The target is subunit G of a bacterial carbon monoxide dehydrogenase. Its binding site combines the face of a helix with a neighbouring strand and loops, and the binder is a 63-residue miniprotein.

Target sequence: MGVFSAKTTAEAVVPHERSRIWDVLVDPTLVAQMTPFVKRIDASGDYWRWSMTGLEVLGVGFAPSFTERMVLEDQERLEFHHEPPENEKERAGVNGWYDLSEAQGGTRLETSLEICVSLPLPRAAGPAVRSTMKGVMATMGDRFSKNLLDYLAKG

Starting binder: MKMKVEFEEQGYPIAVTFDDPNVTPEDAKQLILNGARAFLEALGYSKEEAEEALKKLDKRLSQ

All structures and binding outcomes here are predicted rather than measured. Each round makes substitutions in the best design so far and is judged against it, and only improvements are carried forward.

## Round 1: F18I/Q30E

Binder Phe18 rests against target Phe37 and Leu55, while binder Gln30 grazes target Thr139. Swap in F18I/Q30E and predicted binding ends up far weaker. No reliable pose emerges, and the effects of losing a ring and adding a charge cannot be separated.

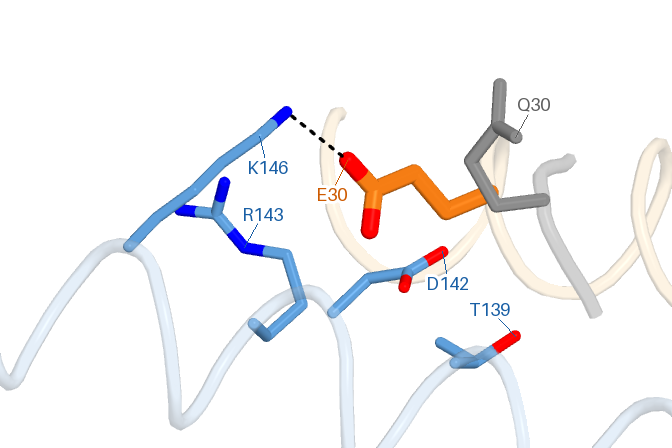
Q30E, with the old side chain gray, the new one orange, and target Thr139, Asp142, Arg143 and Lys146 blue. In every panel, a dashed line is a polar contact in that particular model; the text goes by what most predictions agree on, which may be fewer bonds.

## Round 2: D19Y

Asp19, on the binder's second strand, lightly touches target Lys39 and Thr53. If D19Y is made, the binder is expected to bind worse. Its placement becomes uncertain, though losing a weak attraction to that lysine may contribute.

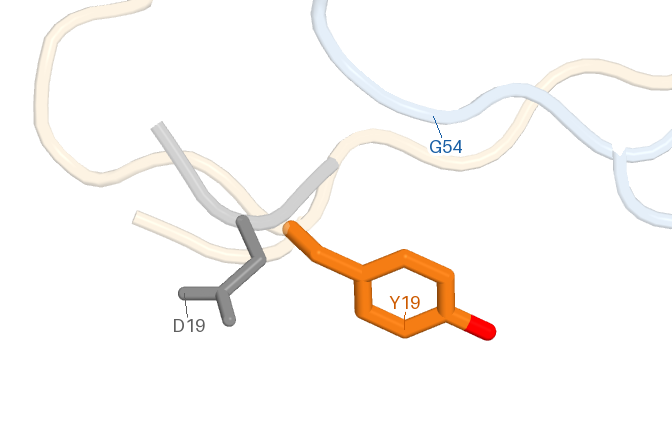
D19Y overlaid on the earlier pose, near target Gly54.

## Round 3: Q30H

Gln30, on the binder's helix, just reaches target Thr139. Q30H seems unfavorable to predicted binding. The variant has no dependable pose, and the marginal original contact does not explain the loss.

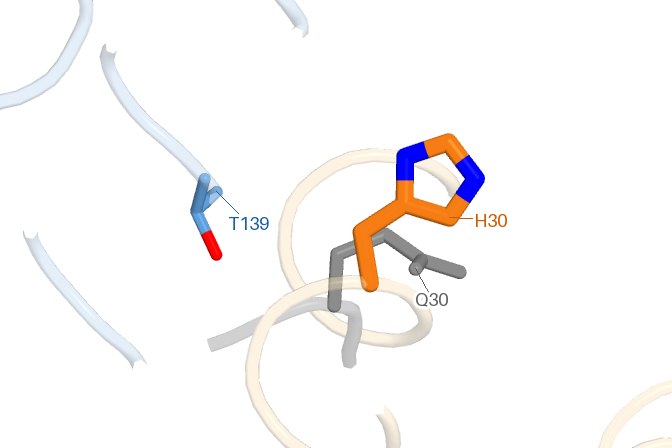
Q30H beside target Thr139.

## Round 4: D27E/L31A

Binder Asp27 touches target Pro36 and forms a salt bridge with target Arg143, while binder Leu31 nestles against target Phe37 and Val136. Carrying D27E/L31A, the modelled complex appears far less stable. Its geometry is unresolved, but alanine may leave a hydrophobic gap, and the longer glutamate may misplace the charge.

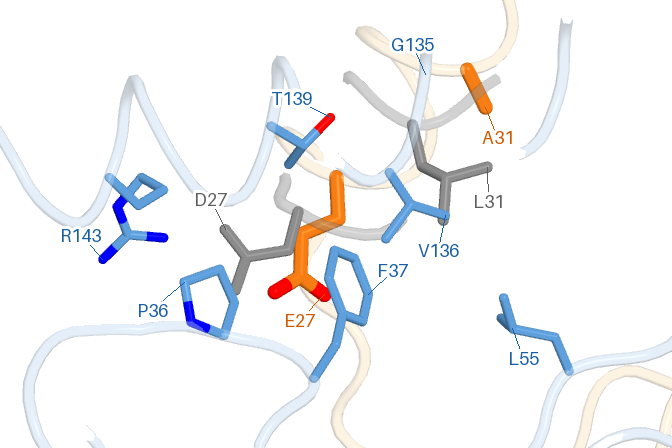
D27E/L31A overlaid on the earlier pose, near target Pro36, Phe37, Val136 and Arg143.

## Round 5: Y12H/A38Y

Binder Tyr12 contacts target Ala128 and Ser131 and hydrogen-bonds to target Thr132. Binder Ala38 lies against target Ser131 and Lys134. Predicted engagement by the Y12H/A38Y variant wanes, leaving no clear pose. Histidine may be too short to keep the hydrogen bonds, or tyrosine too bulky to replace alanine.

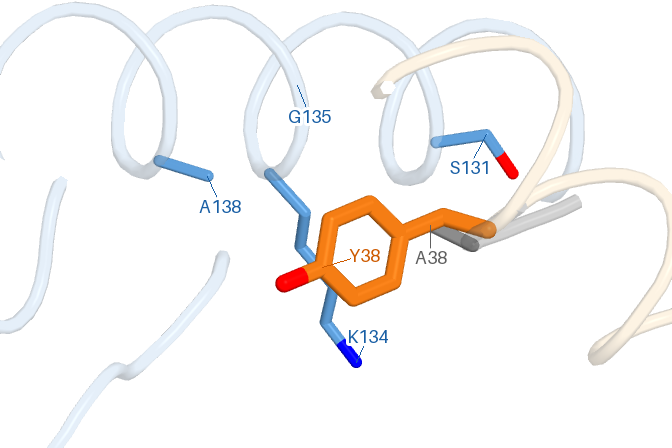
A38Y near target Ser131, Lys134, Gly135 and Ala138.

## Round 6: D20E/L31F

Binder Asp20 hydrogen-bonds to target Thr53, and binder Leu31 meets target Phe37 and Val136. For D20E/L31F, the prediction is greatly weakened binding. The binder cannot be placed reliably; both side chains grow, so either might crowd its neighbours.

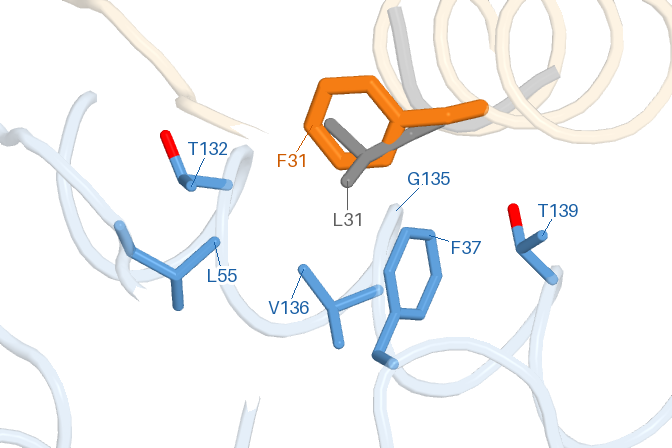
L31F among target Phe37, Leu55, Val136 and Thr139.

## Round 7: I14K

Ile14, on the binder's second strand, brushes target Thr132. Swapping in I14K gives a weaker predicted binder with no settled pose. A plausible cause is the cost of stripping water from a charge in nonpolar surroundings.

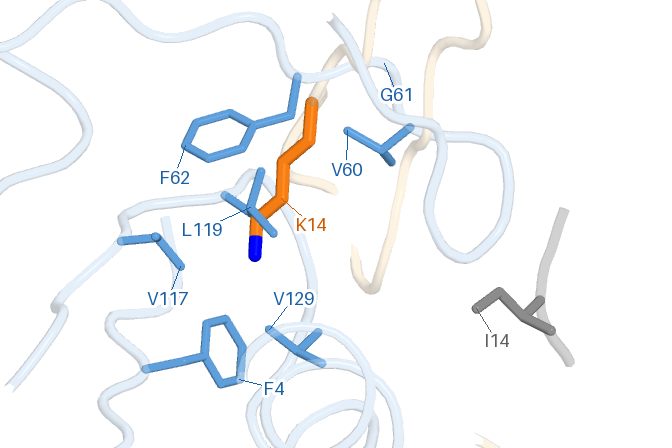
I14K overlaid on the earlier pose, near target Val60, Phe62, Leu119 and Val129.

## Round 8: D20N/F39I

Binder Asp20 bonds to target Thr53, while binder Phe39 covers Pro127, Ala128 and Ser131 on the target helix. With D20N/F39I, the binder is expected to bind worse. The new contacts are uncertain, but β-branched isoleucine suits helices less well and may cover less surface.

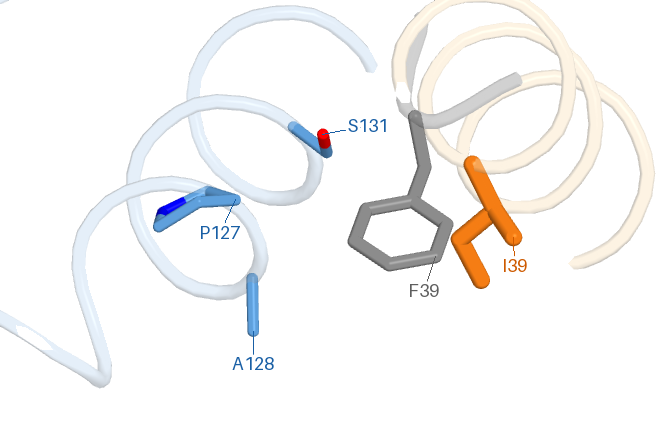
F39I overlaid on the earlier pose, beside target Pro127, Ala128 and Ser131.

## Round 9: D19K/D27Y

Binder Asp19 skims target Lys39, and binder Asp27 pairs with target Arg143. D19K/D27Y seems unfavorable to modelled binding and yields no trustworthy pose. Removing acids near basic target residues probably costs electrostatic attraction.

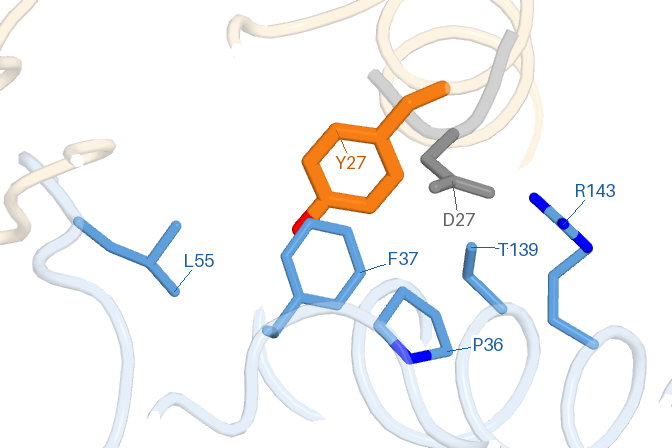
D27Y overlaid on the earlier pose, near target Pro36, Phe37 and Arg143.

## Round 10: T17E/A42E

Binder Thr17 grazes target Gly54, Leu55 and Glu56, whereas binder Ala42 makes no lasting contact. Carrying T17E/A42E, the predicted complex appears more stable, and both substitutions are kept.

Binder Glu42 now leans on target Pro127 and forms a salt bridge with target Arg130. This probably outweighs the repulsion between binder Glu17 and target Glu56. Elsewhere, binder Asp27 shifts its packing from target Arg143 to Phe37 while keeping its salt bridge.

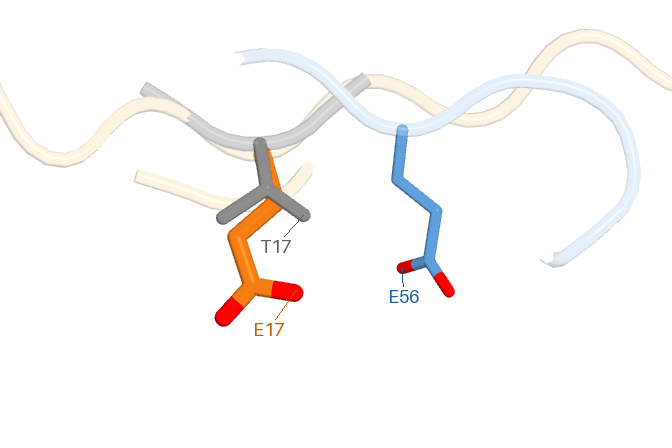
T17E beside target Glu56.

## Round 11: F18S/D27F

Binder Phe18 contacts target Phe37, Thr53 and Leu55, and binder Asp27 still pairs with target Arg143. Computed engagement by the F18S/D27F variant declines. No pose is well defined, but phenylalanine cannot form the salt bridge and serine offers little nonpolar surface, so either may contribute.

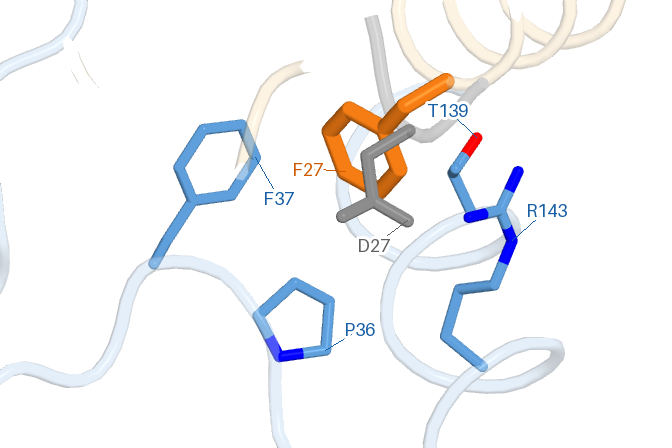
D27F near target Pro36, Phe37, Thr139 and Arg143.

## Round 12: E17T/P25R

Binder Glu17 sits near the like charge of target Glu56, while binder Pro25 has no persistent target contact. For E17T/P25R, the prediction is improved binding, and the pair is carried forward.

The restored Thr17 touches the target lightly, and binder Arg25 finds no steady partner. Relief of repulsion is a likely reason, although replacing proline could also help the binder's helix.

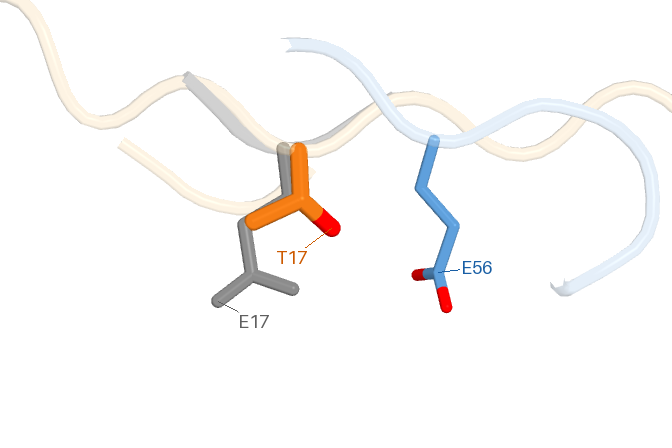
E17T beside target Glu56.

## Round 13: I14L/F18I

Binder Ile14 only brushes target Thr132, whereas binder Phe18 lies against target Phe37, Thr53 and Leu55. Swap in I14L/F18I and predicted binding ends up far stronger, making this the best design so far.

Binder Leu14 meets target Ala128, and binder Ile18 makes no sustained contact. Binder Ala15 gains packing and a backbone hydrogen bond with target Leu58. Binder Tyr12 moves onto target Pro127, giving up several earlier contacts. The strand appears to settle into better pairing with the target. F18I also featured in the large loss of round 1, so its effect may depend on context, and neither substitution can be credited alone.

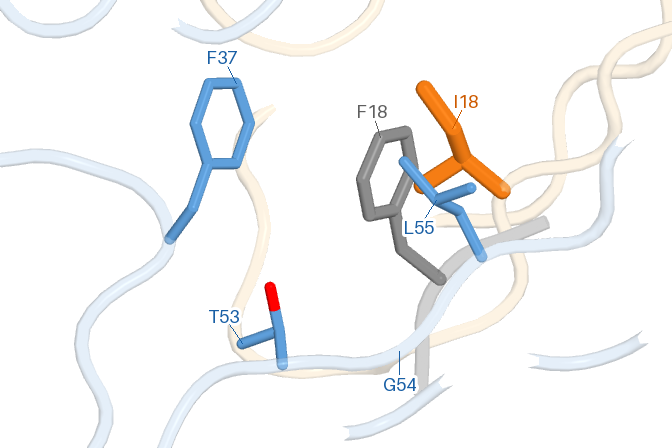
F18I near target Phe37, Thr53, Gly54 and Leu55.

## Round 14: E26K/F39N

Binder Glu26 now forms a salt bridge with target Arg143, and binder Phe39 covers target Pro127, Ala128 and Ser131. If E26K/F39N is made, the binder is expected to bind far worse. Without a credible pose, charge repulsion and lost aromatic packing both remain possible causes.

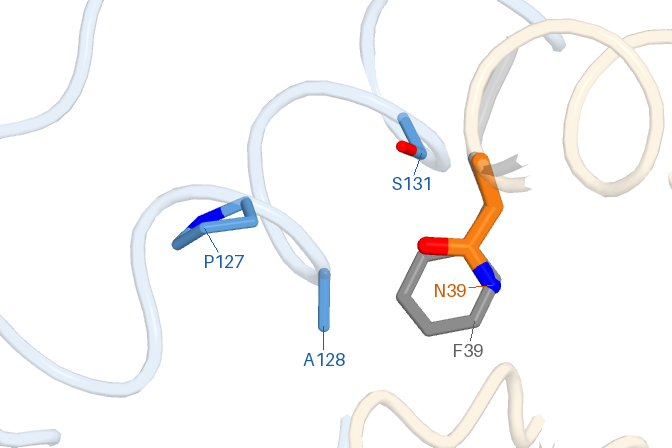
F39N beside target Pro127, Ala128 and Ser131.

## Round 15: D20L/E26Y

Binder Asp20 touches target Thr53, and binder Glu26 pairs with target Arg143. D20L/E26Y seems strongly unfavorable to predicted binding.

Binder Leu20 holds no contact, and binder Tyr26 rests on the arginine without balancing its charge. Binder Asp19 gains a backbone hydrogen bond with target Gly54, but binder Val16 leaves target Thr132. The losses apparently outweigh the new bond.

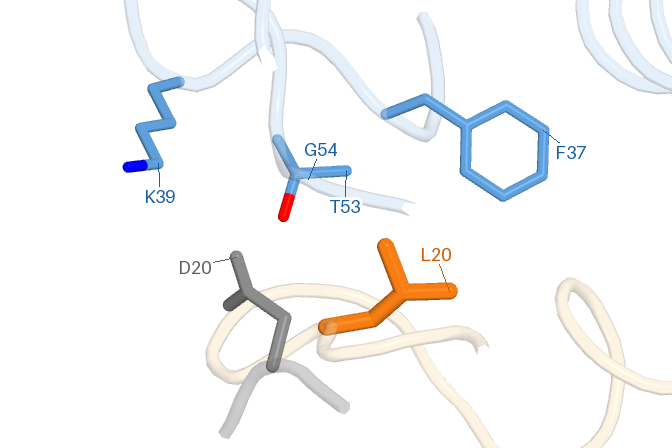
D20L near target Phe37, Lys39, Thr53 and Gly54.

## Round 16: A15V/E42M

Binder Ala15 pairs its backbone with target Leu58, while binder Glu42 bridges to target Arg130. Carrying A15V/E42M, the modelled complex appears far less stable. Its arrangement is uncertain, but valine may crowd the strand pairing, and methionine cannot keep the salt bridge.

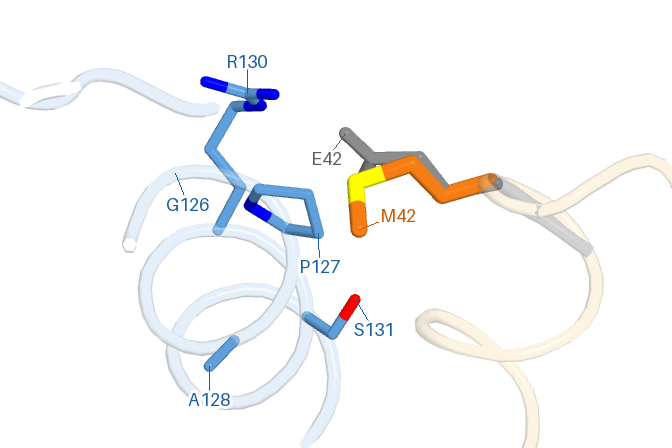
E42M overlaid on the earlier pose, near target Pro127 and Arg130.

## Round 17: D20H/F39L

Binder Asp20 meets target Thr53, and binder Phe39 spans target Pro127, Ala128 and Ser131. Predicted engagement by the D20H/F39L variant falls sharply.

Binder His20 reaches target Lys39 as well as Thr53, while binder Leu39 loses target Ala128. Binder Thr17 and Ile18 gain contacts with the target strand, but binder Ala15 and Val16 lose their packing on target Leu58 and Thr132. The interface may have shifted into a poorer fit.

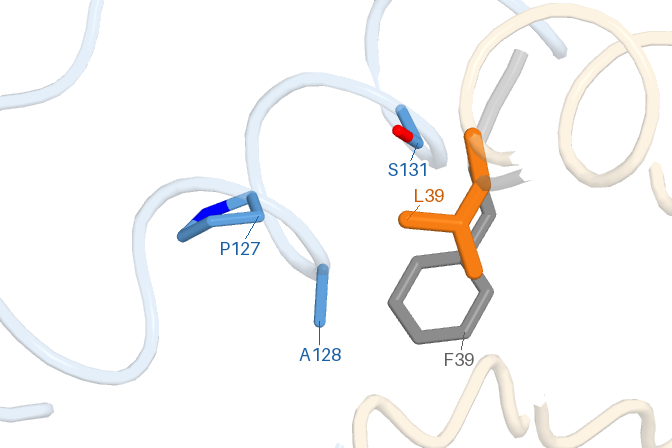
F39L beside target Pro127, Ala128 and Ser131.

## Round 18: L14G/L31F

Binder Leu14 contacts target Ala128, and binder Leu31 fits against target Phe37 and Val136. For L14G/L31F, the prediction is much weaker binding, with no reliable placement. Glycine removes packing and may loosen the strand, while phenylalanine may be too large, as suspected in round 6.

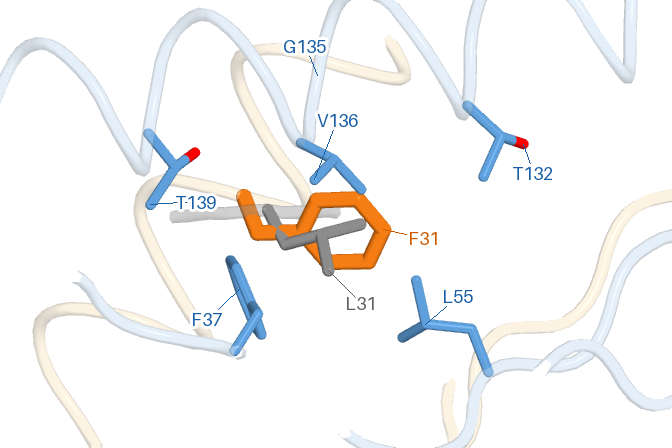
L31F among target Phe37, Leu55, Val136 and Thr139.

## Round 19: F7M

Phe7, on the binder's first strand, has no lasting target contact. Swapping in F7M gives a stronger predicted binder, and the substitution is kept. Methionine makes no steady contact either, so the interface does not explain the gain.

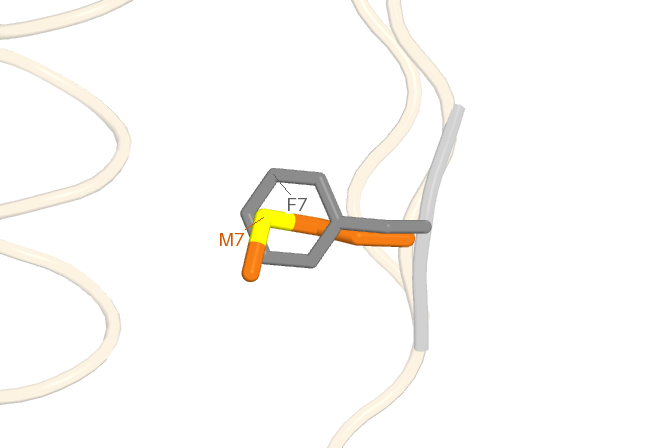
F7M, with no target residue close enough to draw.

## What the target asks of a binder

The best design overall carries F7M/I14L/F18I/P25R/A42E. It is predicted to bind far better than the start, with a confidently modelled interface.

Final binder: MKMKVEMEEQGYPLAVTIDDPNVTREDAKQLILNGARAFLEELGYSKEEAEEALKKLDKRLSQ

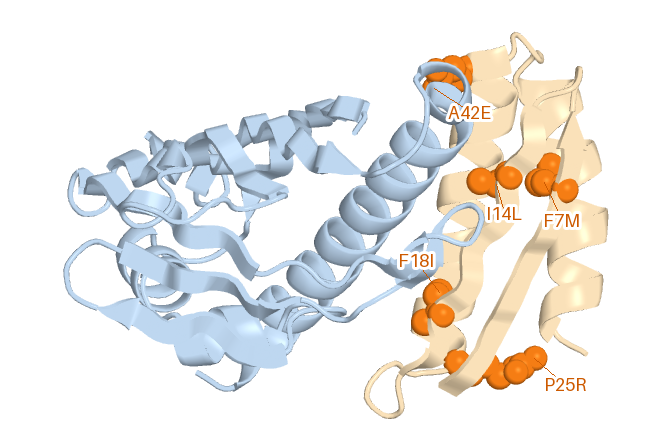
The final complex, with the target pale blue, the binder pale orange and side chains that differ from the start as orange spheres.

The predictions favor a binder helix with nonpolar contacts flanked by acids. Binder Leu31 fits against target Phe37 and Val136, while the binder's small Ala38 and aromatic Phe39 meet the target helix around Ser131. Binder Asn34 hydrogen-bonds to target Thr139, and binder Asp27 and Glu42 pair with target Arg143 and Arg130, respectively.

Along the binder's second strand, they favor nonpolar Leu14 and Val16 against the target helix, with small Ala15 and neutral Thr17 bonding backbone to backbone with target Leu58 and Glu56. Binder Tyr12 and Asp20 flank this stretch, touching target Pro127 and Thr53.

In the binder, the predictions disfavor lysine at position 14, tyrosine at 19 and histidine at 30. More tentatively, because these substitutions came in pairs, they argue against resizing Leu31, removing the Phe39 ring, replacing the acids at 20, 26, 27 or 42, and placing a negative charge beside target Glu56.